# Fitting a minibinder to a Campylobacter repeat protein

The surface this binder covers is a largely helical face of a tetratricopeptide repeat protein from an unclassified Campylobacter. Small and hydrophobic side chains fill its middle, with lysines and arginines around the edges. The 79-residue minibinder lays its second helix across this face, while the flanking helices and loops reach the margins.

Target sequence: MRGKWRNNGVNHALTKANEFMKNFVFCLILCVSAFANTQISGLEKECEAGNLDKCFELATNLENSCDKTKNFEVGAKAIKYYEKICNSDETFFYGACLRLAGIYIRGNCTQKNSAKALKYLKLCCDKEHADNACSVYQRGLASVEHFRSKCKNGEQRACEWLKSNGY

Starting binder: MDFDFDDDELEEFAEFLEEIDDDEDEEYLKEFFGWEALFAYYQLLVRTGKIGANEMSMEELEDGFEEFMKEVKKKKKKK

Co-folded model of the target and the binder:
């Protein structure tokens, strides 16, 4: 019977751990919501005062939110603060241009826009010298030229894609 | 590199693929949207902390992407 007691104790402990995880996650959601509102307000103040580290922290918090909720109002804020970093004259970008390109490709935080994604990929390539961003940019550019060639040759599907994606 | 992806990551990516290729024309997807899918994979690795922005070569990224797409396709079929 000792084996049954130890097995029952292990199963009970696993069940209790799962209940703790559920309760812990629920508490984290409530705390994150209240803490995020206060933290976002403070981050906005610091970011607008010129602290680009706080701009990046703010933008990533907002992106994580809109990426899951598909809330475009939150997404517009994330884009605003990423653009502040990406368009700055600072030599350090925190990967903001790369994050902007991702936002425009995924379409969860704003309407998908491949032209804007390529714009920010080019900026990431030029300013951060990120070789992978440069290589992906070149592939995207080649793809756009393929769409243009297909559209010119009468493929309506390609023409519609170009118009819908800012070309 | 061999990365572990949870079911939510795979499902999110499958939904992304459906949004960029509505008619499931694989040749059209590869020709015109292959870079978007590759970039979305690259972004997933970076934003989840699996790699740094320049940590992988393009060859490694492409090889990993091919294996990742097999997992995503298996997840789509189960759904």
């Amino acid at each position: 019977m000792r084996g049954k007691w130890r097995n029952n104790g292990v199963n009970h402990a696993l069940t209790k751990a799962n209940e703790f995880m559920k309760n812990f996650v629920f508490c984290l959601i409530l705390c994150v919501s209240a803490f995020a509102n206060t933290q976002i307000s403070g981050l906005e103040k610091e970011c607008e005062a010129g602290n680009l580290d706080k701009c990046f922290e703010l933008a990533t918090n907002l992106e994580n939110s809109c990426d899951k909720t598909k809330n475009f109002e939150v997404g517009a804020k994330a884009i605003k603060y990423y653009e502040k970093i990406c368009n700055s004259d600072e030599t350090f970008f925190y990967g903001a241009c790369l994050r902007l390109a991702g936002i425009y490709i995924r379409g969860n935080c704003t309407q998908k826009n491949s032209a804007k994604a390529l714009k920010y990929l080019k900026l990431c390539c030029d300013k951060e010298h990120a070789d992978n961003a440069c290589s992906v940019y070149q592939r995207g550019l080649a793809s756009v030229e393929h769409f243009r060639s297909k559209c010119k040759n009468g493929e309506q599907r390609a023409c519609e894609w170009l118009k819908s994606n800012g070309y | 590199m061999d990365f572990d992806f949870d079911d939510d990551e795979l499902e999110e990516f499958a939904e992304f693929l459906e949004e960029i290729d509505d008619d499931e024309d694989e040749e059209y997807l590869k020709e015109f949207f292959g870079w978007e899918a590759l970039f979305a994979y690259y972004q997933l690795l970076v934003r989840t902390g699996k790699i740094g922005a320049n940590e992988m070569s393009m060859e490694e990224l492409e090889d990993g992407f091919e294996e990742f797409m097999k997992e995503v396709k298996k997840k789509k079929k189960k759904k």

All structures and binding effects here come from computation, not from measurement. Each variant is built on the current lead, initially the starting binder, and compared with it. Swaps come in pairs, so their separate effects can only be inferred. Among the residues discussed, those numbered up to 62 belong to the binder, and those from 63 upward to the target.

1. What E36P and R47T do, basically, is reduce predicted binding sharply. Both sit in helix 2. E36 had touched the target's I105, paired with K112 and hydrogen-bonded to S114, while R47 had a salt bridge to D67. The variant has no reliable modelled placement, so its contacts are unknown. Proline may disrupt the helix, but the lost arginine could matter too.

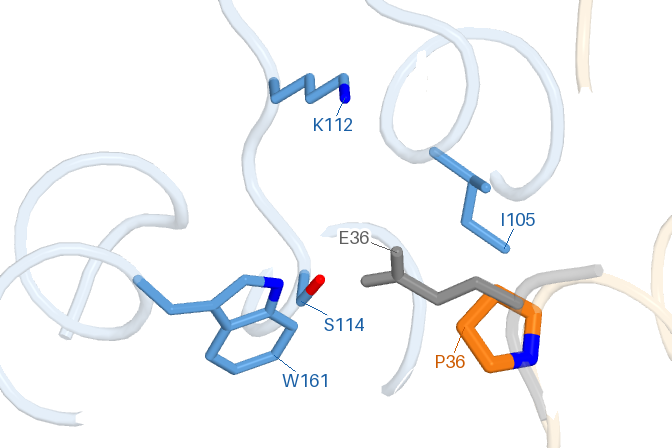
E36P near the target's I105, K112 and S114, with the old side chain gray, the new one orange and target residues blue. These views use one predicted model apiece and draw its polar contacts as dashes; the text counts only contacts that most of the models share.

2. The L38N and E62F variant should bind less tightly than the current lead, according to the prediction. Both original residues rest against the target's R139, and E62, in helix 3, also forms a salt bridge with it. Phenylalanine keeps the contact but cannot pair with the charge, and the polar N38 only grazes V136. Either loss could explain the decline.

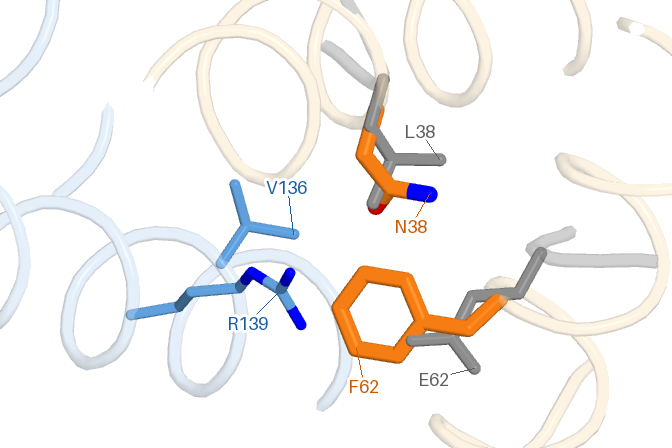
L38N and E62F with the target's V136 and R139.

3. The E36R and Y42F variant is expected to lose affinity. R36 still touches I105 but gives up the bonds to K112 and S114, and it brings a positive charge near a lysine, which may be unfavorable. Further along helix 2, F42 keeps its contact with N132 and adds L98, though it lacks tyrosine's hydroxyl.

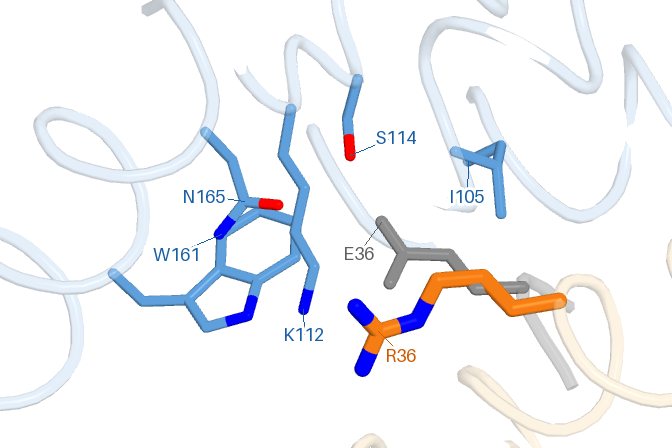
E36R with the target's I105, K112 and S114.

4. Consider L29N with F39L, a pair that improves predicted binding. Position 29 has no consistent target contact before or after. F39, in the middle of helix 2, had spread across L98, A101, G102, I105, L121 and V136, whereas leucine touches just A101, I105 and L121. The smaller side chain may let the helix settle more comfortably. Elsewhere, L38 reaches V136, Y28 hydrogen-bonds to E155 and D22 pairs with R157. This variant becomes the current lead.

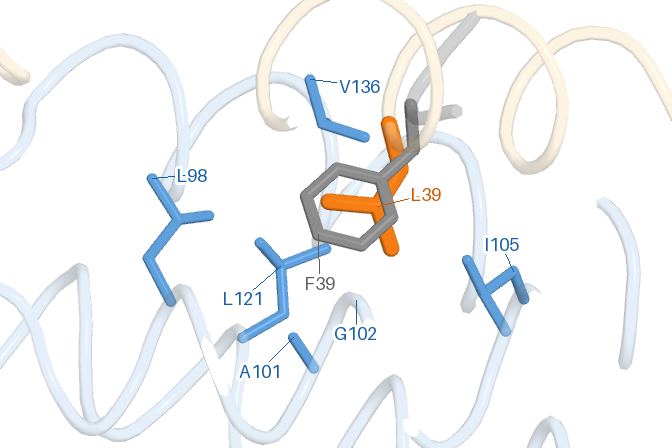
F39L among the target's L98, A101, G102, I105, L121 and V136.

5. For F32W with E62P, the predicted direction of binding is downward. At position 32, early in helix 2, tryptophan keeps the backbone hydrogen bond to S143 and the contacts with H146 and F147, but loses K150. Proline removes the salt bridge from position 62 to R139 and may strain helix 3. The binder also shifts on the target, and Y42 and V46 come away from L98.

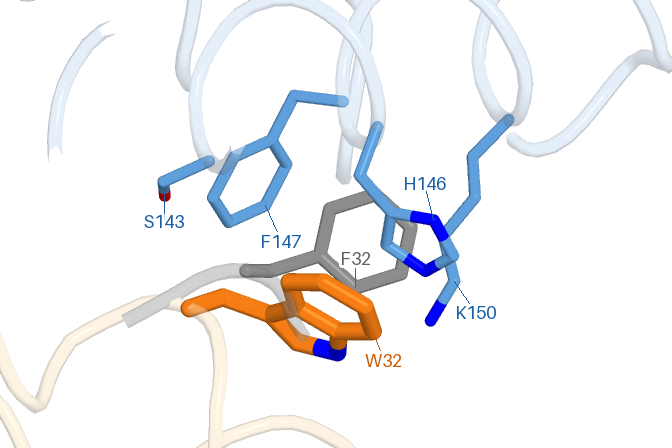
F32W with the target's S143, H146, F147 and K150.

6. With E36V and Q43D, computed affinity improves on the current lead. Valine keeps the hydrophobic contact with I105 without glutamate's bonds to K112 and S114, and the binder's E19 now pairs with K112. Two turns along, D43 stays against G102 and adds a salt bridge to R106, plausibly a good use of a short acid. F32 also moves from H146 toward S114. Both swaps join the lead.

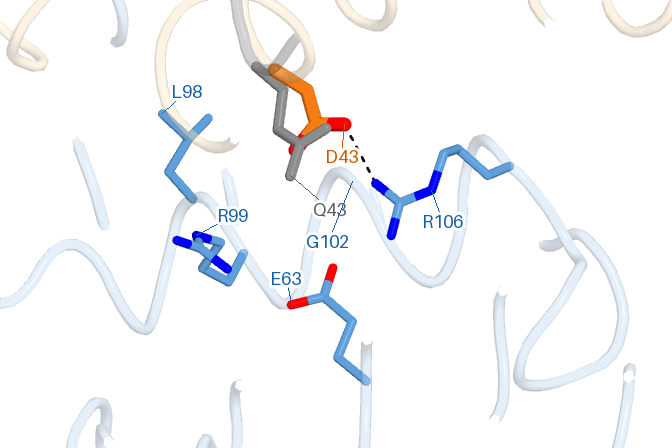
Q43D with the target's R99, G102 and R106.

7. What E31Q and R47D do is cut predicted binding heavily. E31 had hydrogen-bonded to H146, and R47 had lain along R99 and R106, close to the latter's positive charge. An acid might seem a natural partner for those arginines, yet the variant finds no dependable placement. Aspartate may be too short to replace the packing, though the contacts cannot settle this.

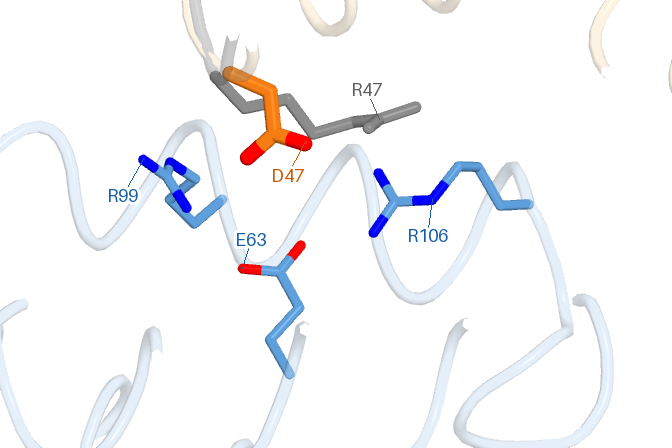
R47D laid onto the earlier design's pose, with the target's E63, R99 and R106.

8. The L39Y and R47K variant should, by the prediction, bind far less tightly than the current lead. Tyrosine touches more of the central patch than leucine and hydrogen-bonds to the backbone of L98 and G102. K47 keeps R99 and pairs with D67, but leaves R106. Meanwhile Y42 loses A133 and D43 loses G102, suggesting that the ring pushes its neighbors out of place.

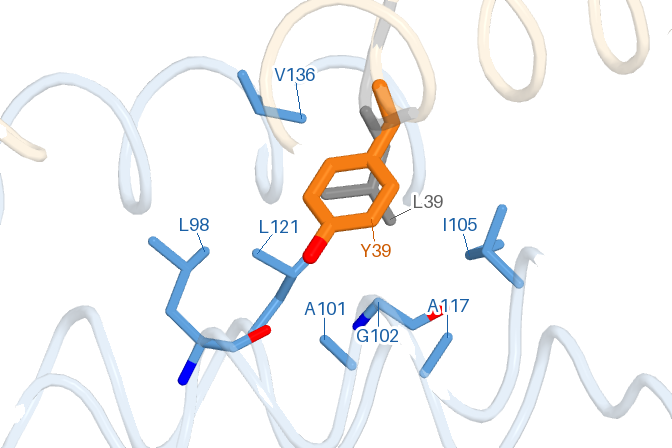
L39Y with the target's L98, A101, G102, I105, L121 and V136.

9. The D23E and A53V variant is predicted to gain affinity. D23, in helix 1, had no steady partner, while the longer glutamate reaches K112 for a salt bridge. In the loop after helix 2, alanine had brushed A130 and N132; valine also skims G95, L98, C124 and E128, all lightly. Elsewhere, I20 meets K112 and E24 hydrogen-bonds to W161. These small additions may add up, and the variant takes over as the current lead.

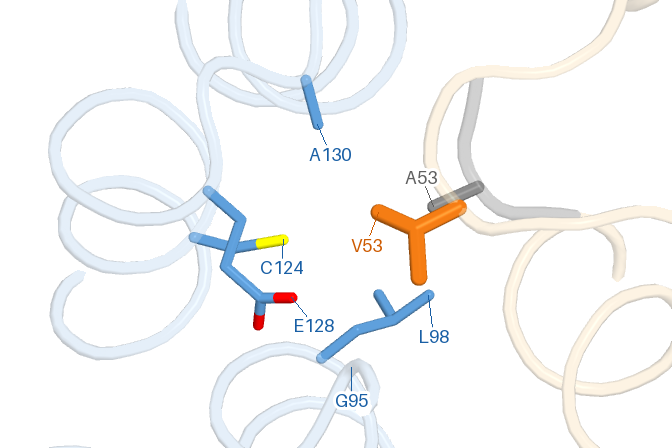
A53V with the target's G95, L98, C124, E128 and A130.

10. Consider F32Y with D43L, which greatly worsens modelled binding. Y32 keeps W161 but trades S114 for F147. Leucine at 43 lies against L98, R99 and G102 and cannot form the salt bridge to R106. Helix 1 also loses its contacts from F16, I20 and E23 to K112. Removing an acid from beside the target's arginines is one likely cost.

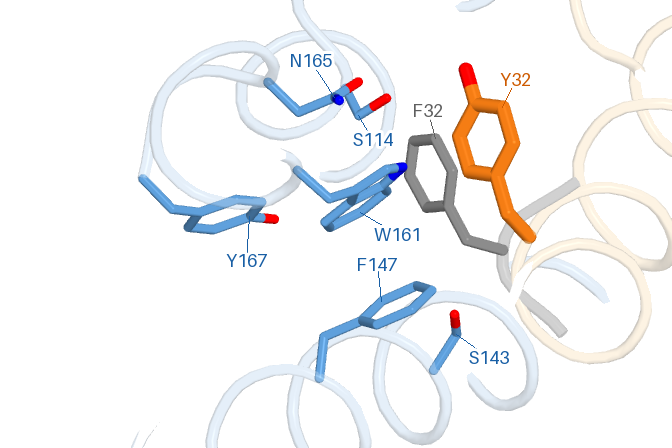
F32Y with the target's S114, F147 and W161.

11. For N29E with M56L, predicted binding moves neither up nor down to any clear degree. N29 by now touches F147, and glutamate keeps that contact while pairing with R157. However, the E23–K112 and E24–W161 bonds disappear, perhaps offsetting the gain. Loop position 56 binds N132 through its backbone, which leucine does as well as methionine. The lead is unchanged.

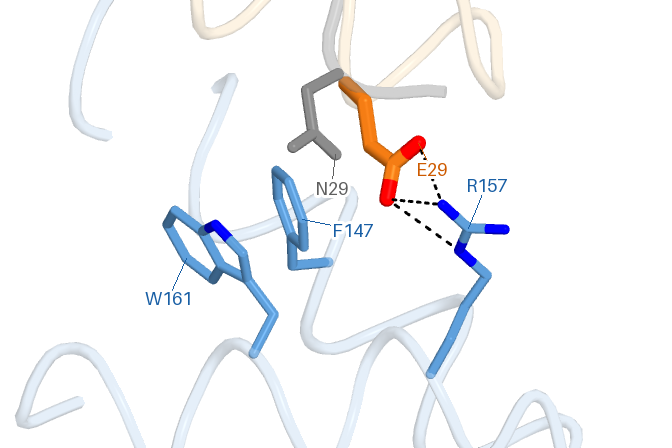
N29E with the target's F147, R157 and W161.

12. With L39W and N54L, computed affinity falls far below the current lead's. Tryptophan adds L98, A101 and A133 to leucine's contacts, but as with tyrosine, the extra bulk may fit poorly. In the loop, N54 had hydrogen-bonded to the backbone of H129 and D131. A leucine side chain cannot do that, and it only brushes E128 and A130.

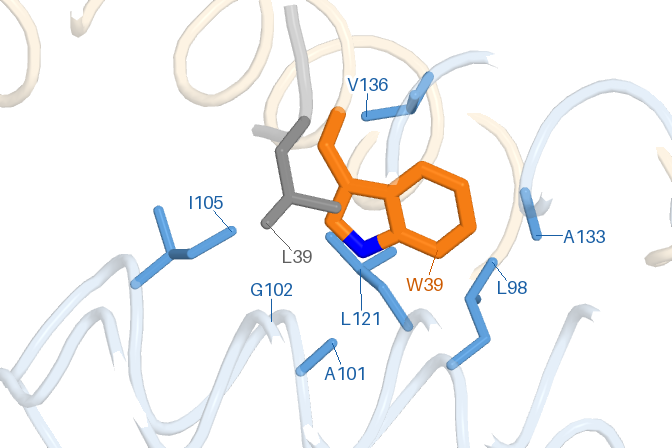
L39W with the target's L98, A101, I105, L121, A133 and V136.

13. What Y28D and G34Y do, in effect, is leave predicted binding about as it was. Y28, in the loop before helix 2, had touched F147 and R157 and hydrogen-bonded to E155 and the backbone of A158. Aspartate keeps F147 and pairs with K150, but sits near the like-charged E155. Y34 adds a contact with R139 where glycine had none. Gains and losses may cancel, and neither swap is kept.

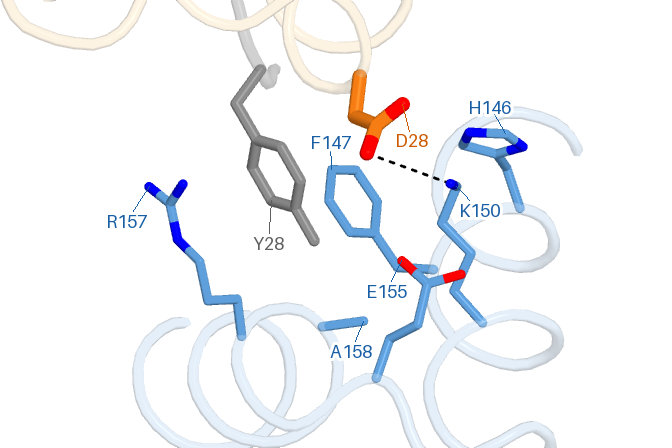
Y28D with the target's F147, K150, E155, R157 and A158.

14. The R47Y and M58Q variant should be a weaker binder than the current lead, going by the prediction. Y47 keeps R99, touches E63 and hydrogen-bonds to N64, but leaves R106. In helix 3, methionine had covered N132, S135 and V136, with a backbone hydrogen bond to N132. The more polar glutamine retains only S135, which may loosen this end of the interface.

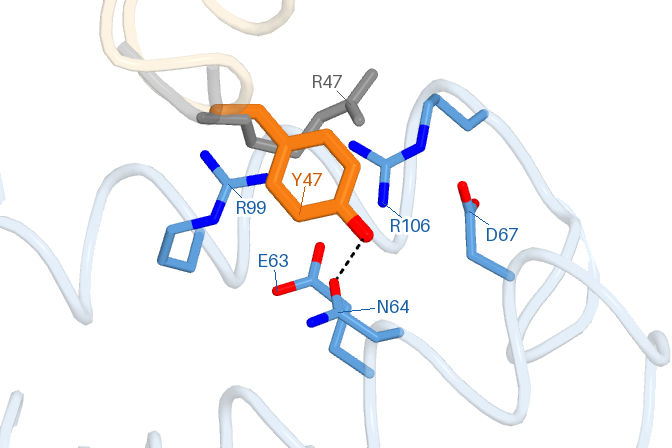
R47Y with the target's E63, N64, R99 and R106.

15. The Y42L and M56L variant is expected to give up some affinity. L42 still touches L98 and N132 but loses A133, including tyrosine's hydrogen bond to its backbone. L56 keeps its own backbone bond to N132. Since M56L also appeared in the neutral variant 11, the missing tyrosine is the likelier cause.

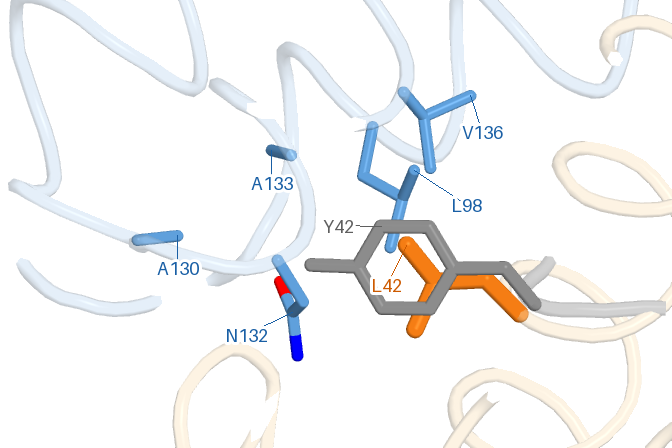
Y42L with the target's L98, N132 and A133.

16. Consider F16M with F32V, which makes predicted binding much worse. F16, in helix 1, had rested on I105, R106 and K112, while methionine keeps only a backbone hydrogen bond to K112. V32 touches F147 and W161 but no longer S114. Both swaps replace a broad aromatic ring with a smaller side chain, probably leaving the target less well covered.

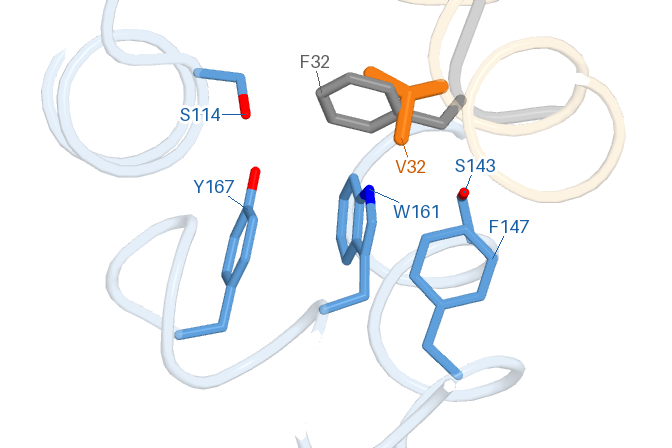
F32V with the target's S114, F147 and W161.

17. For W35E with L38Y, the predicted direction is steeply downward. W35 had spanned I105, S114, L118, V136, R139 and G140 and hydrogen-bonded to the backbone of V136. Glutamate keeps only R139 and G140, and its new salt bridge to R139 seems a poor trade for that hydrophobic cover. Y38 touches V136 and R139 just as leucine did, which points to the tryptophan as the main loss.

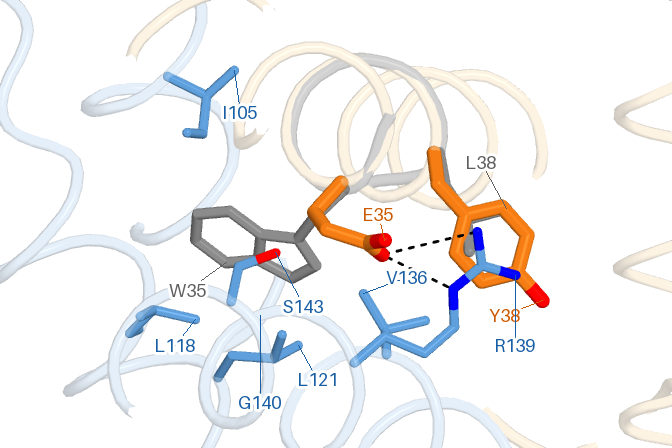
W35E and L38Y with the target's I105, L118, V136, R139 and G140.

The best design overall is variant 9, which carries D23E, L29N, E36V, F39L, Q43D and A53V. It is predicted to bind far better than the starting binder, and its interface is modelled with confidence.

Final binder: MDFDFDDDELEEFAEFLEEIDDEEDEEYNKEFFGWVALLAYYDLLVRTGKIGVNEMSMEELEDGFEEFMKEVKKKKKKK

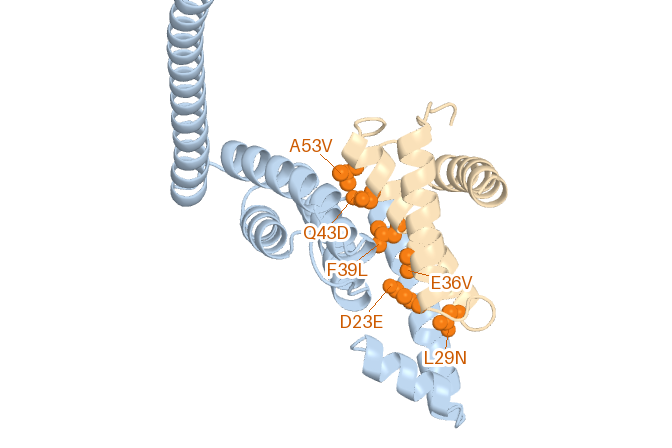
The final complex, with the target pale blue, the binder pale orange and side chains that differ from the start as orange spheres.

So what does this target want? With the caveat that no swap was tested alone, the predictions favor a hydrophobic core on helix 2. That means a broad tryptophan at 35 across I105, L118 and V136, leucine at 38 and 39, and valine at 36 against I105. They also favor phenylalanine at 16 and 32, methionine at 58, and two side chains that hydrogen-bond to the target's backbone, Y42 and N54.

Around that core, the predictions favor acids facing the target's positive charges: D43 at R106, E62 at R139, E19 and E23 at K112, and D25 at R157. Position 47 is the exception, since every variant that replaced its arginine fared worse. Positions 28, 29, 34 and 56 look more forgiving.

The things to avoid, on these predictions, are aromatic bulk at 39, proline in the contacting helices, and trading a well-seated hydrophobic side chain for a polar one. A longer list of contacts does not by itself mean better predicted binding.